# Mutating a minibinder against L-threonylcarbamoyladenylate synthase

An arginine on a β-strand, with hydrophobic side chains beside it, was the landmark of this site on L-threonylcarbamoyladenylate synthase from Bacteria candidate phyla. Nearby loops offered a mix of polar, acidic and aromatic groups to a helical binder of 69 residues.

Target sequence: MRSIPASSQAIDEALAVLQSGGIVAHATETCYGLACDLTNVRAVERIFTVKERPYTSPVNALFHSVEATEEWVEWTEEARALAAAHLPGPLTIILPLRPQRAGSIFPSPSPSPSPMLGIRISPHPIAMELSKRYPKPISTTSANRTSLAEGYSVAEILEQFAGRKAQPDLCIDSGILEFQPPSTIVTFERGTMEIVRQGSVCLELEP

Starting binder: DRYERLRRFLRRRYAPYADDFEDDFRRFRRYRRERYGDGGRTDEEYYLEYFREYFPQYREDDEVQEILR

The predicted pose of the binder on its target:
């Protein structure tokens, strides 16, 4: 894995890596994350291999705006209100994929009848630039191997993957990140909001 | 033990996220140990704190209340 300091040239290199089906480690407001071209089936398969996770694990995508998500997922009025209040920010909104998009993203051998996509819009400058400039959705997941702590520095990421065959191709070094709780995760799988995990965004709990 | 019962509760409801939740717990435990010291806490004690903080939507859940009794 190659590491380069955050810069405009680092973004240019990362976009080229994404286009070639590679994996980029980069900062977000919660931790370092792993990105790949979400429409490239082999790149997505590599993410699961790098993370040592089963294909049944959820897929989250990094977008620069709610508008950018609209061709991919089906929004409800409640979900839009939630996004307006908290995005950009550490909130993952899980929404149904539009039927015409499901086969483009999930290389599952047993397709779900209602496939879902987690939406992230990160305010971190690097995450924002990657998602704005790359013309397709990019994946986002924490930059760690299964059962290891999430990465808050390039040194931790390099150590976790040292000597591993399956590893990220490029890391954009944004320095040492302060610990933050993970994103809050909500799902609209059943048509209304359900909190999966309460993280950094504190959502109002129903009485 | 309550640690395993709460982990099963979450896996049953959110199976696809089970690995993420395990990573979250390890990160939470690391953070608490580094900031406040270990203090002789068990993994069960850390998990109860983690569950209370990250899954407050289940504070009034009958099954969760049963586990915590």
């Amino acid at each position: 894995m190659r590491s380069i300091p955050a810069s405009s040239q680092a973004i240019d290199e990362a976009l080229a890596v994404l286009q070639s089906g590679g994996i980029v480690a980069h900062a977000t407001e919660t931790c370092y994350g792993l990105a790949c071209d979400l429409t490239n089936v082999r790149a997505v398969e590599r993410i699961f291999t790098v993370k040592e996770r089963p294909y049944t694990s959820p897929v989250n995508a990094l977008f620069h705006s709610v508008e950018a998500t609209e061709e991919w997922v089906e929004w409800t009025e409640e979900a839009r209100a939630l996004a307006a209040a908290h995005l950009p920010g550490p909130l993952t909104i899980i929404l149904p994929l539009r039927p015409q998009r499901a086969g483009s993203i999930f290389p599952s051998p047993s397709p779900s009848p209602s496939p879902m996509l987690g939406i992230r819009i990160s305010p971190h400058p690097i995450a924002m630039e990657l998602s704005k400039r790359y013309p397709k959705p990019i994946s986002t997941t924490s930059a760690n191997r299964t059962s290891l702590a999430e990465g808050y520095s390039v040194a931790e990421i390099l150590e976790q993957f040292a000597g591993r065959k399956a590893q990220p191709d490029l890391c954009i070094d944004s320095g040492i990140l302060e610990f933050q709780p993970p994103s809050t995760i909500v799902t609209f799988e059943r048509g209304t909001m359900e909190i999966v995990r309460q993280g950094s965004v504190c959502l109002e709990l129903e009485p | 033990d309550r640690y395993e019962r709460l982990r099963r509760f979450l896996r049953r409801r959110y199976a696809p996220y089970a690995d993420d939740f395990e990573d979250d717990f390890r990160r939470f435990r690391r953070y608490r140990r580094e900031r406040y010291g270990d203090g002789g806490r068990t993994d069960e004690e850390y998990y109860l704190e983690y569950f209370r903080e990250y899954f407050p939507q289940y504070r009034e859940d009958d099954e969760v209340q049963e586990i915590l009794r």

Every structure and every verdict on binding here came from computation, with no experimental measurement behind it. A script chose the mutations, and each variant was compared with the incumbent, the best design up to that point. Mutated residues always belong to the binder, and the residues they touch belong to the target.

## 1. D23->I/R27->K/Q57->N

On the binder's second helix, D23 formed a salt bridge with target R53 and hydrogen bonded to N144 and the S147 backbone. R27 paired with E150, hydrogen bonded to Y152 and lay against F179 and P182. Loop residue Q57 packed on I195 and bonded to its backbone.

Predicted binding was far weaker. I23 rested on T146 and E150 with none of the aspartate's polar bonds. K27 kept the salt bridge but lost P182, and N57 kept only the backbone bond. Putting a greasy side chain against a polar loop may have hurt, though the three effects could not be separated.

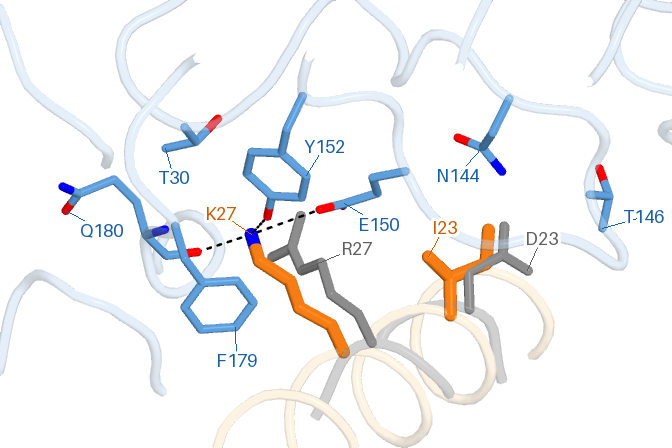
R27->K and D23->I near target N144, E150 and Y152, with old side chains gray, new ones orange and target residues blue. Here and below, any dashes link polar atoms that lie close in one sampled model; the description keeps to bonds found in a majority of the models.

## 2. R27->E/F55->L

This variant reversed the charge of R27, the partner of target E150, and shrank F55, a loop residue lying against target R197.

It ranked far worse, and no reliable bound arrangement emerged. Repulsion between E27 and E150 was a plausible cause, as was losing the ring beside R197.

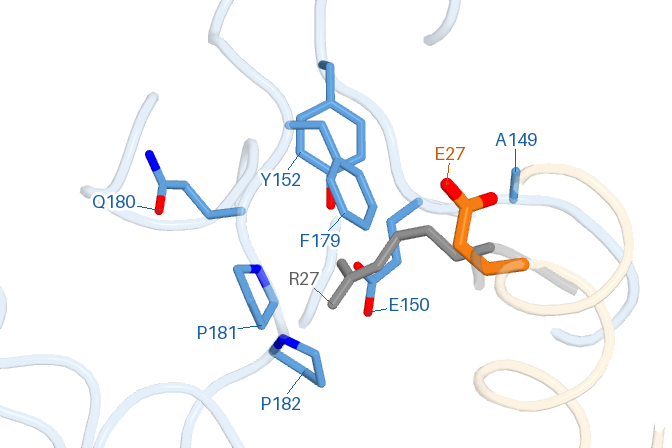
R27->E with target E150, Y152 and F179.

## 3. D24->L

D24, on the second helix, formed a salt bridge with target R197 and touched P182, but it also sat close to the like charge of E150.

The mutation was computed to be highly unfavorable, and the binder could no longer be placed with confidence. Leucine removed both the repulsion and the salt bridge, so the pairing with R197 probably mattered much more.

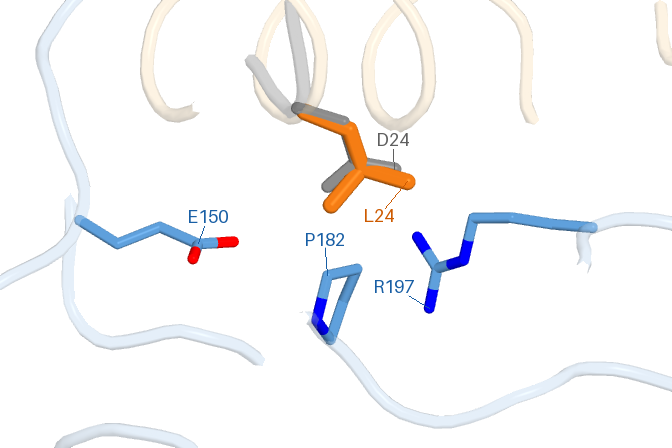
D24->L, laid onto the earlier design's pose, with target E150, P182 and R197.

## 4. R27->K/P56->A

R27 spanned target E150, Y152, F179 and P182, while P56, in the loop after the third helix, rested on Q198 and L205.

The pair was inferior by the score. K27 still bridged to E150 and added backbone hydrogen bonds to target T30 and Q180, but A56 made no lasting contact. Losing proline's packing and rigidity could explain the drop, although lysine was not tested alone.

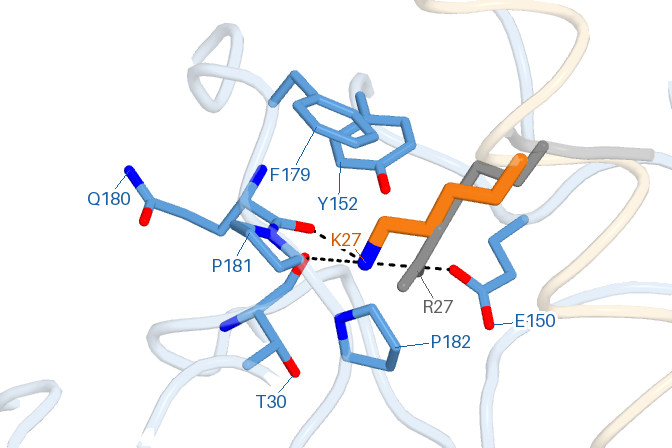
R27->K with target T30, E150, Y152 and Q180.

## 5. D19->E/D23->S/Y31->H

Loop residue D19 touched target R53, D23 bonded to R53, N144 and S147, and Y31 on the second helix packed against F179.

The rank was essentially unchanged, so the starting design remained the incumbent. E19 moved to T146, S23 hydrogen bonded to E150, and H31 stayed on F179. The original bonds of D23 appeared replaceable, at least in this combination.

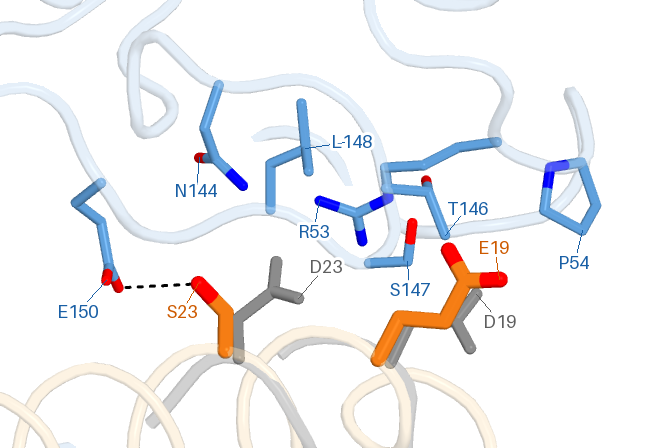
D23->S and D19->E near target R53, T146 and E150.

## 6. R27->T

Here the only mutation was at R27, with its salt bridge to target E150 and its reach across Y152, F179 and P182.

Predicted binding was stronger, and this variant became the incumbent. T27 gave up the salt bridge, hydrogen bonded to the E150 backbone and still packed on Y152 and F179. Farther away, binder P16 and Y17 left target P58, and P16 gained a backbone bond to target S57. A compact, neutral side chain may have let the helix sit more comfortably than a long, flexible cation did.

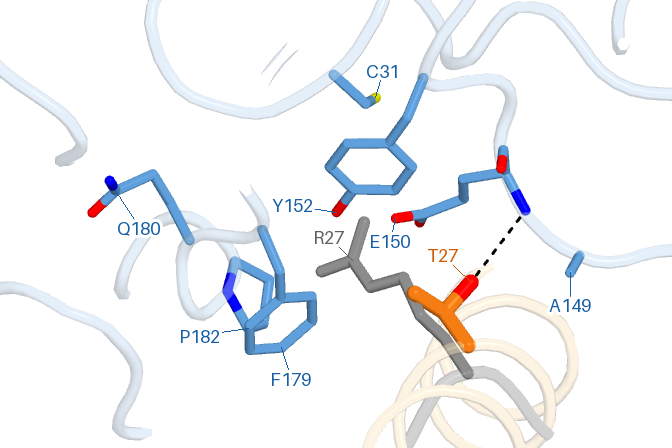
R27->T with target E150, Y152 and F179.

## 7. Y31->W/Y54->R

Y31 lay on target F179. Y54, on the third helix, packed against P182 and R197 and shared a backbone hydrogen bond with Q198.

The variant was far inferior by the score and yielded no trustworthy complex. An arginine at binder position 54 would have brought positive charge up against R197, and tryptophan may have crowded F179. Either could have been responsible.

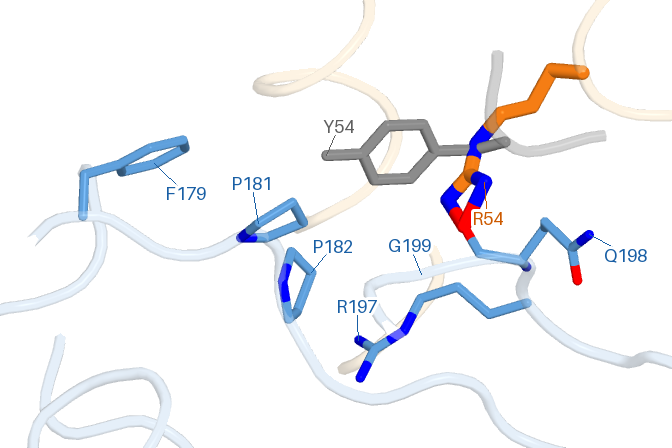
Y54->R with target P182, R197 and Q198.

## 8. F55->Y

This mutation added a hydroxyl to the binder ring lying against target R197.

It was computed to be about neutral and was not kept. Y55 packed on R197 as before, and its hydroxyl found no target partner. Elsewhere, binder Y14 gained a hydrogen bond to E194 while Y17 traded V196 for P58, with no net benefit.

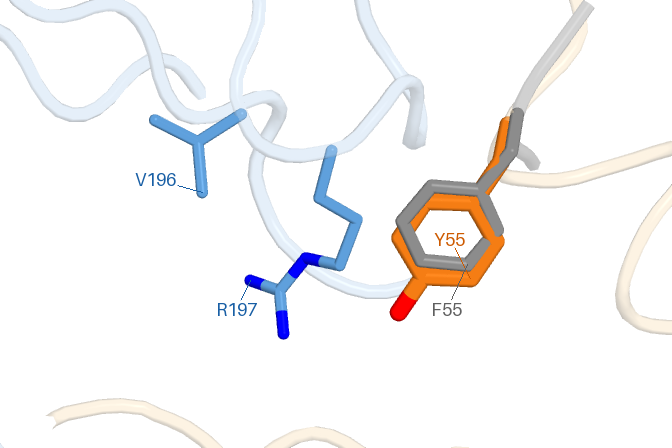
F55->Y with target V196 and R197.

## 9. F21->I

F21, early in the second helix, covered target V196 and R197.

With isoleucine there, the design ranked far worse. I21 had no stable hold on the target, and binder Q57 lost its hydrogen bond to the V196 backbone. Hydrophobicity alone seemed insufficient: the shorter, branched side chain probably lacked the reach and flat face of the ring.

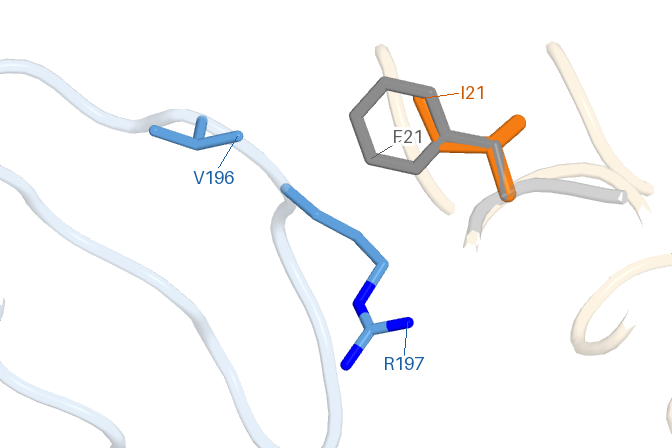
F21->I with target V196 and R197.

## 10. D24->E/Y31->H

D24 paired with target R197 and touched P182, close to E150, while Y31 packed on F179.

The combination was superior by the score, and both mutations joined T27 in the incumbent. E24 kept the salt bridge, lost P182 and remained near E150, while H31 held on to F179. Binder R26 gained packing on A149 and T27 a hydrogen bond to E150, though F21 lost V196. The longer acid may have met R197 with better geometry, but neither mutation was isolated.

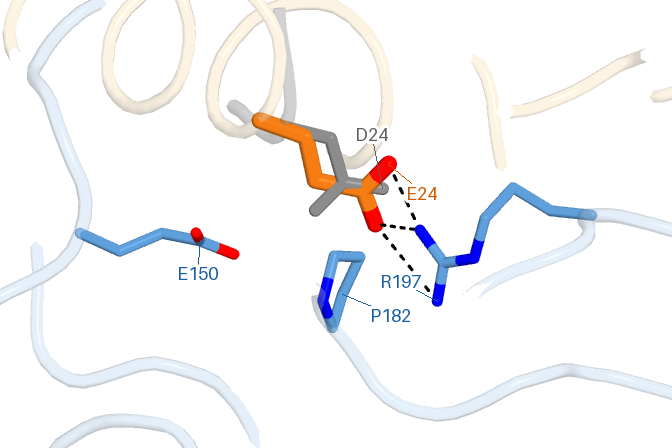
D24->E with target E150, P182 and R197.

## 11. D23->H

In the incumbent, D23 hydrogen bonded to target N144 and the backbone of S147.

Histidine was computed to be unfavorable. Yet H23 bonded to S142, N144 and E150 and packed on the last two, so its contacts did not explain the result. One possibility was that the bulkier ring displaced the binder, since P16 lost its bond to target S57 and D19 left target P54.

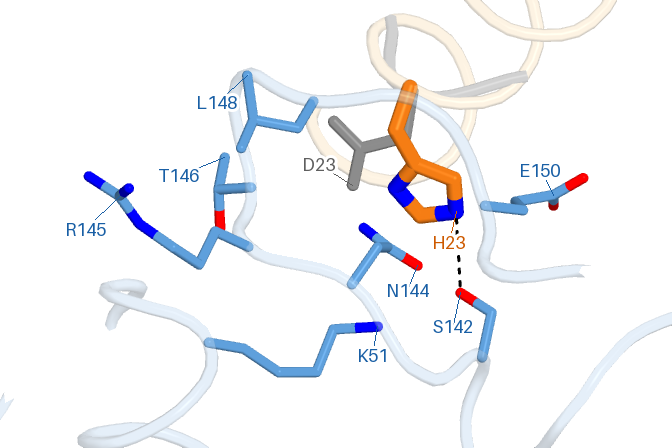
D23->H with target S142, N144 and E150.

## 12. D23->G/R26->E/E34->R

All three positions lay on the second helix. D23 bonded to target N144 and S147, R26 bonded to the S147 backbone and lay along S147, L148 and A149, and E34 had no consistent target partner.

Predicted binding was stronger, and all three were carried forward. G23 only grazed the target loop, E26 packed on A149, and R34 formed a new salt bridge with E156. On the first helix, binder Y14 exchanged its bond to the I195 backbone for a hydrogen bond and packing with R197, and Y17 reached T187. The new charge pair and the room freed by glycine were both plausible contributors, with their shares unknown.

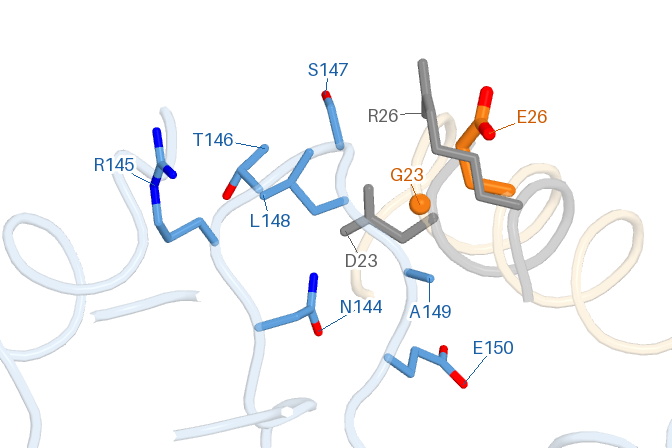
D23->G and R26->E near target S147, L148 and A149.

## 13. F55->Y

F55 still packed on target R197, now within the updated incumbent.

This time tyrosine ranked worse. Its ring stayed on R197, but distant binder D19 lost hydrogen bonds to R53 and S142 along with packing on T141. The hydroxyl again gained no target partner, and the cost may have come from a shift in pose that the earlier background tolerated better.

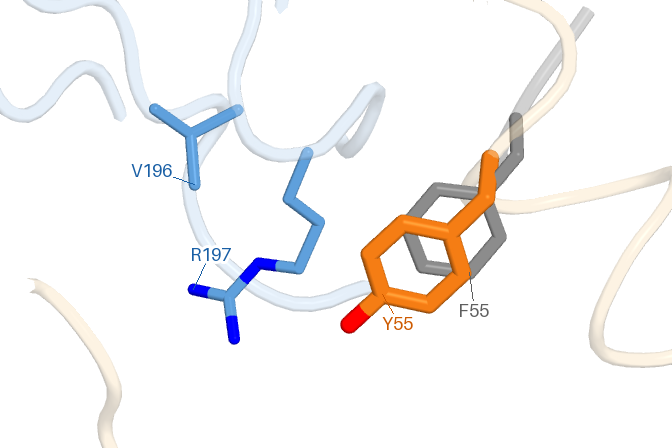
F55->Y beside target V196 and R197.

## 14. E22->D/F55->Y

E22, on the second helix, touched target S147, and F55 lay against R197.

The variant was inferior by the score. D22 still touched S147 and Y55 extended to V196, but binder Y14 lost its hydrogen bond to R197, Y17 left E189, and D19 lost its backbone bond to R53. Tyrosine alone had already ranked worse in this background, so the aspartate was not necessarily at fault.

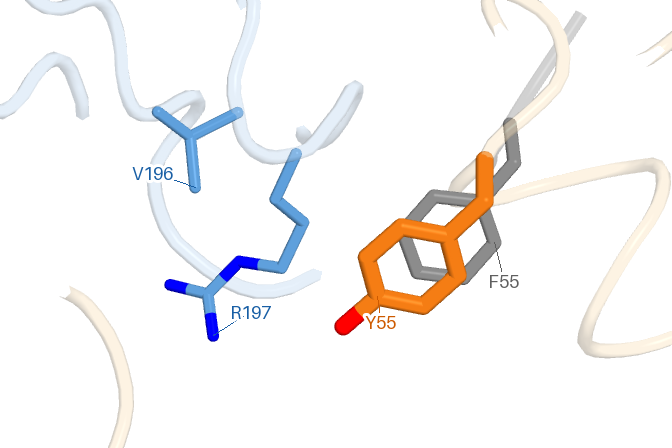
F55->Y with target V196 and R197 drawn alongside.

## 15. E22->I/E26->D/T27->D

Along the second helix, E22 touched target S147 and E26 touched A149, while T27 bonded to the E150 backbone and packed on E150 and Y152.

Predicted binding was much weaker. I22 stayed on S147, but D26 hardly reached the target. D27 kept the backbone bond while losing Y152 and placing a negative charge near E150, and binder Y14 came away from R197. Repulsion at position 27 would fit both this variant and the earlier glutamate, although both carried other mutations.

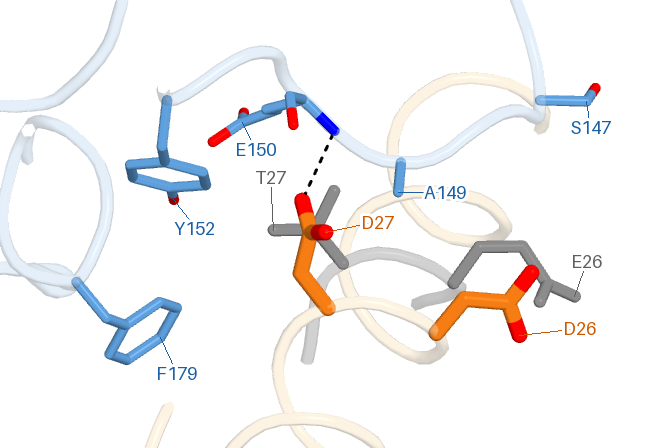
T27->D and E26->D near target S147, A149, E150 and Y152.

## 16. R59->L

R59 sat in a binder loop without any persistent target contact.

The score showed no real change, and the incumbent stayed. L59 did not engage the target either, consistent with a position outside the interface.

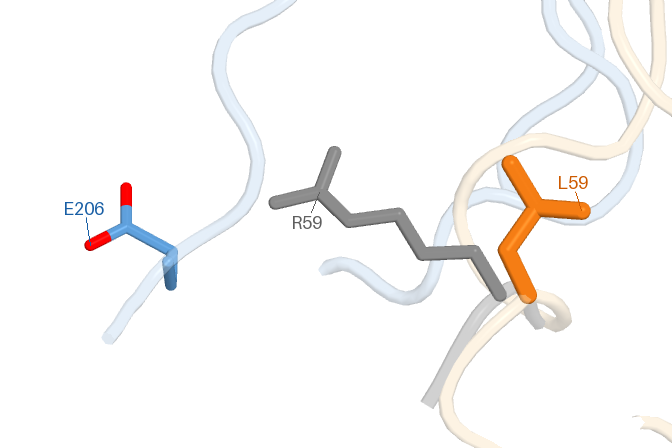
R59->L with target E206.

## The resulting design

Variant 12 was the overall best, carrying D23->G/D24->E/R26->E/R27->T/Y31->H/E34->R. It ranked far better than the start, and its interface was predicted with confidence.

Final binder: DRYERLRRFLRRRYAPYADDFEGEFETFRRHRRRRYGDGGRTDEEYYLEYFREYFPQYREDDEVQEILR

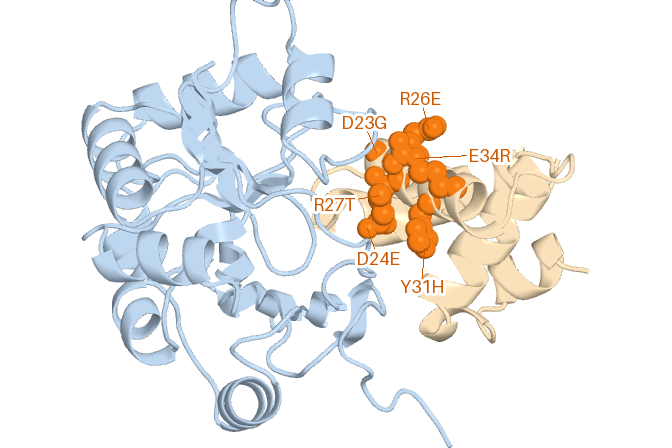
The whole final complex, with the target pale blue, the binder pale orange and side chains that differ from the start as orange spheres.

## What this target wants from a binder

The predictions favored surrounding target R197 with an acid at binder position 24 and the aromatic rings of Y14, Y54 and F55. F21 was also worth keeping, even though it showed no steady contact in the final model. Binder Y17 covered target I94, T187 and V196, while P56 and Q57 held the stretch from I195 to Q198.

Along the target's loops, the models favored a small residue at binder position 23, neutral threonine at 27 and a modest ring at 31 against F179. Binder D19 and D20 supplied polar bonds to target R53, T141, S142, N144 and S147, and binder R30 and R34 paired with E156.

The clearest things to avoid, by prediction, were leucine at 24, isoleucine at 21 and histidine at 23, while tyrosine at 55 was neutral at best. Acids at 27, arginine at 54 and alanine at 56 also looked risky, though each was tried only alongside other mutations.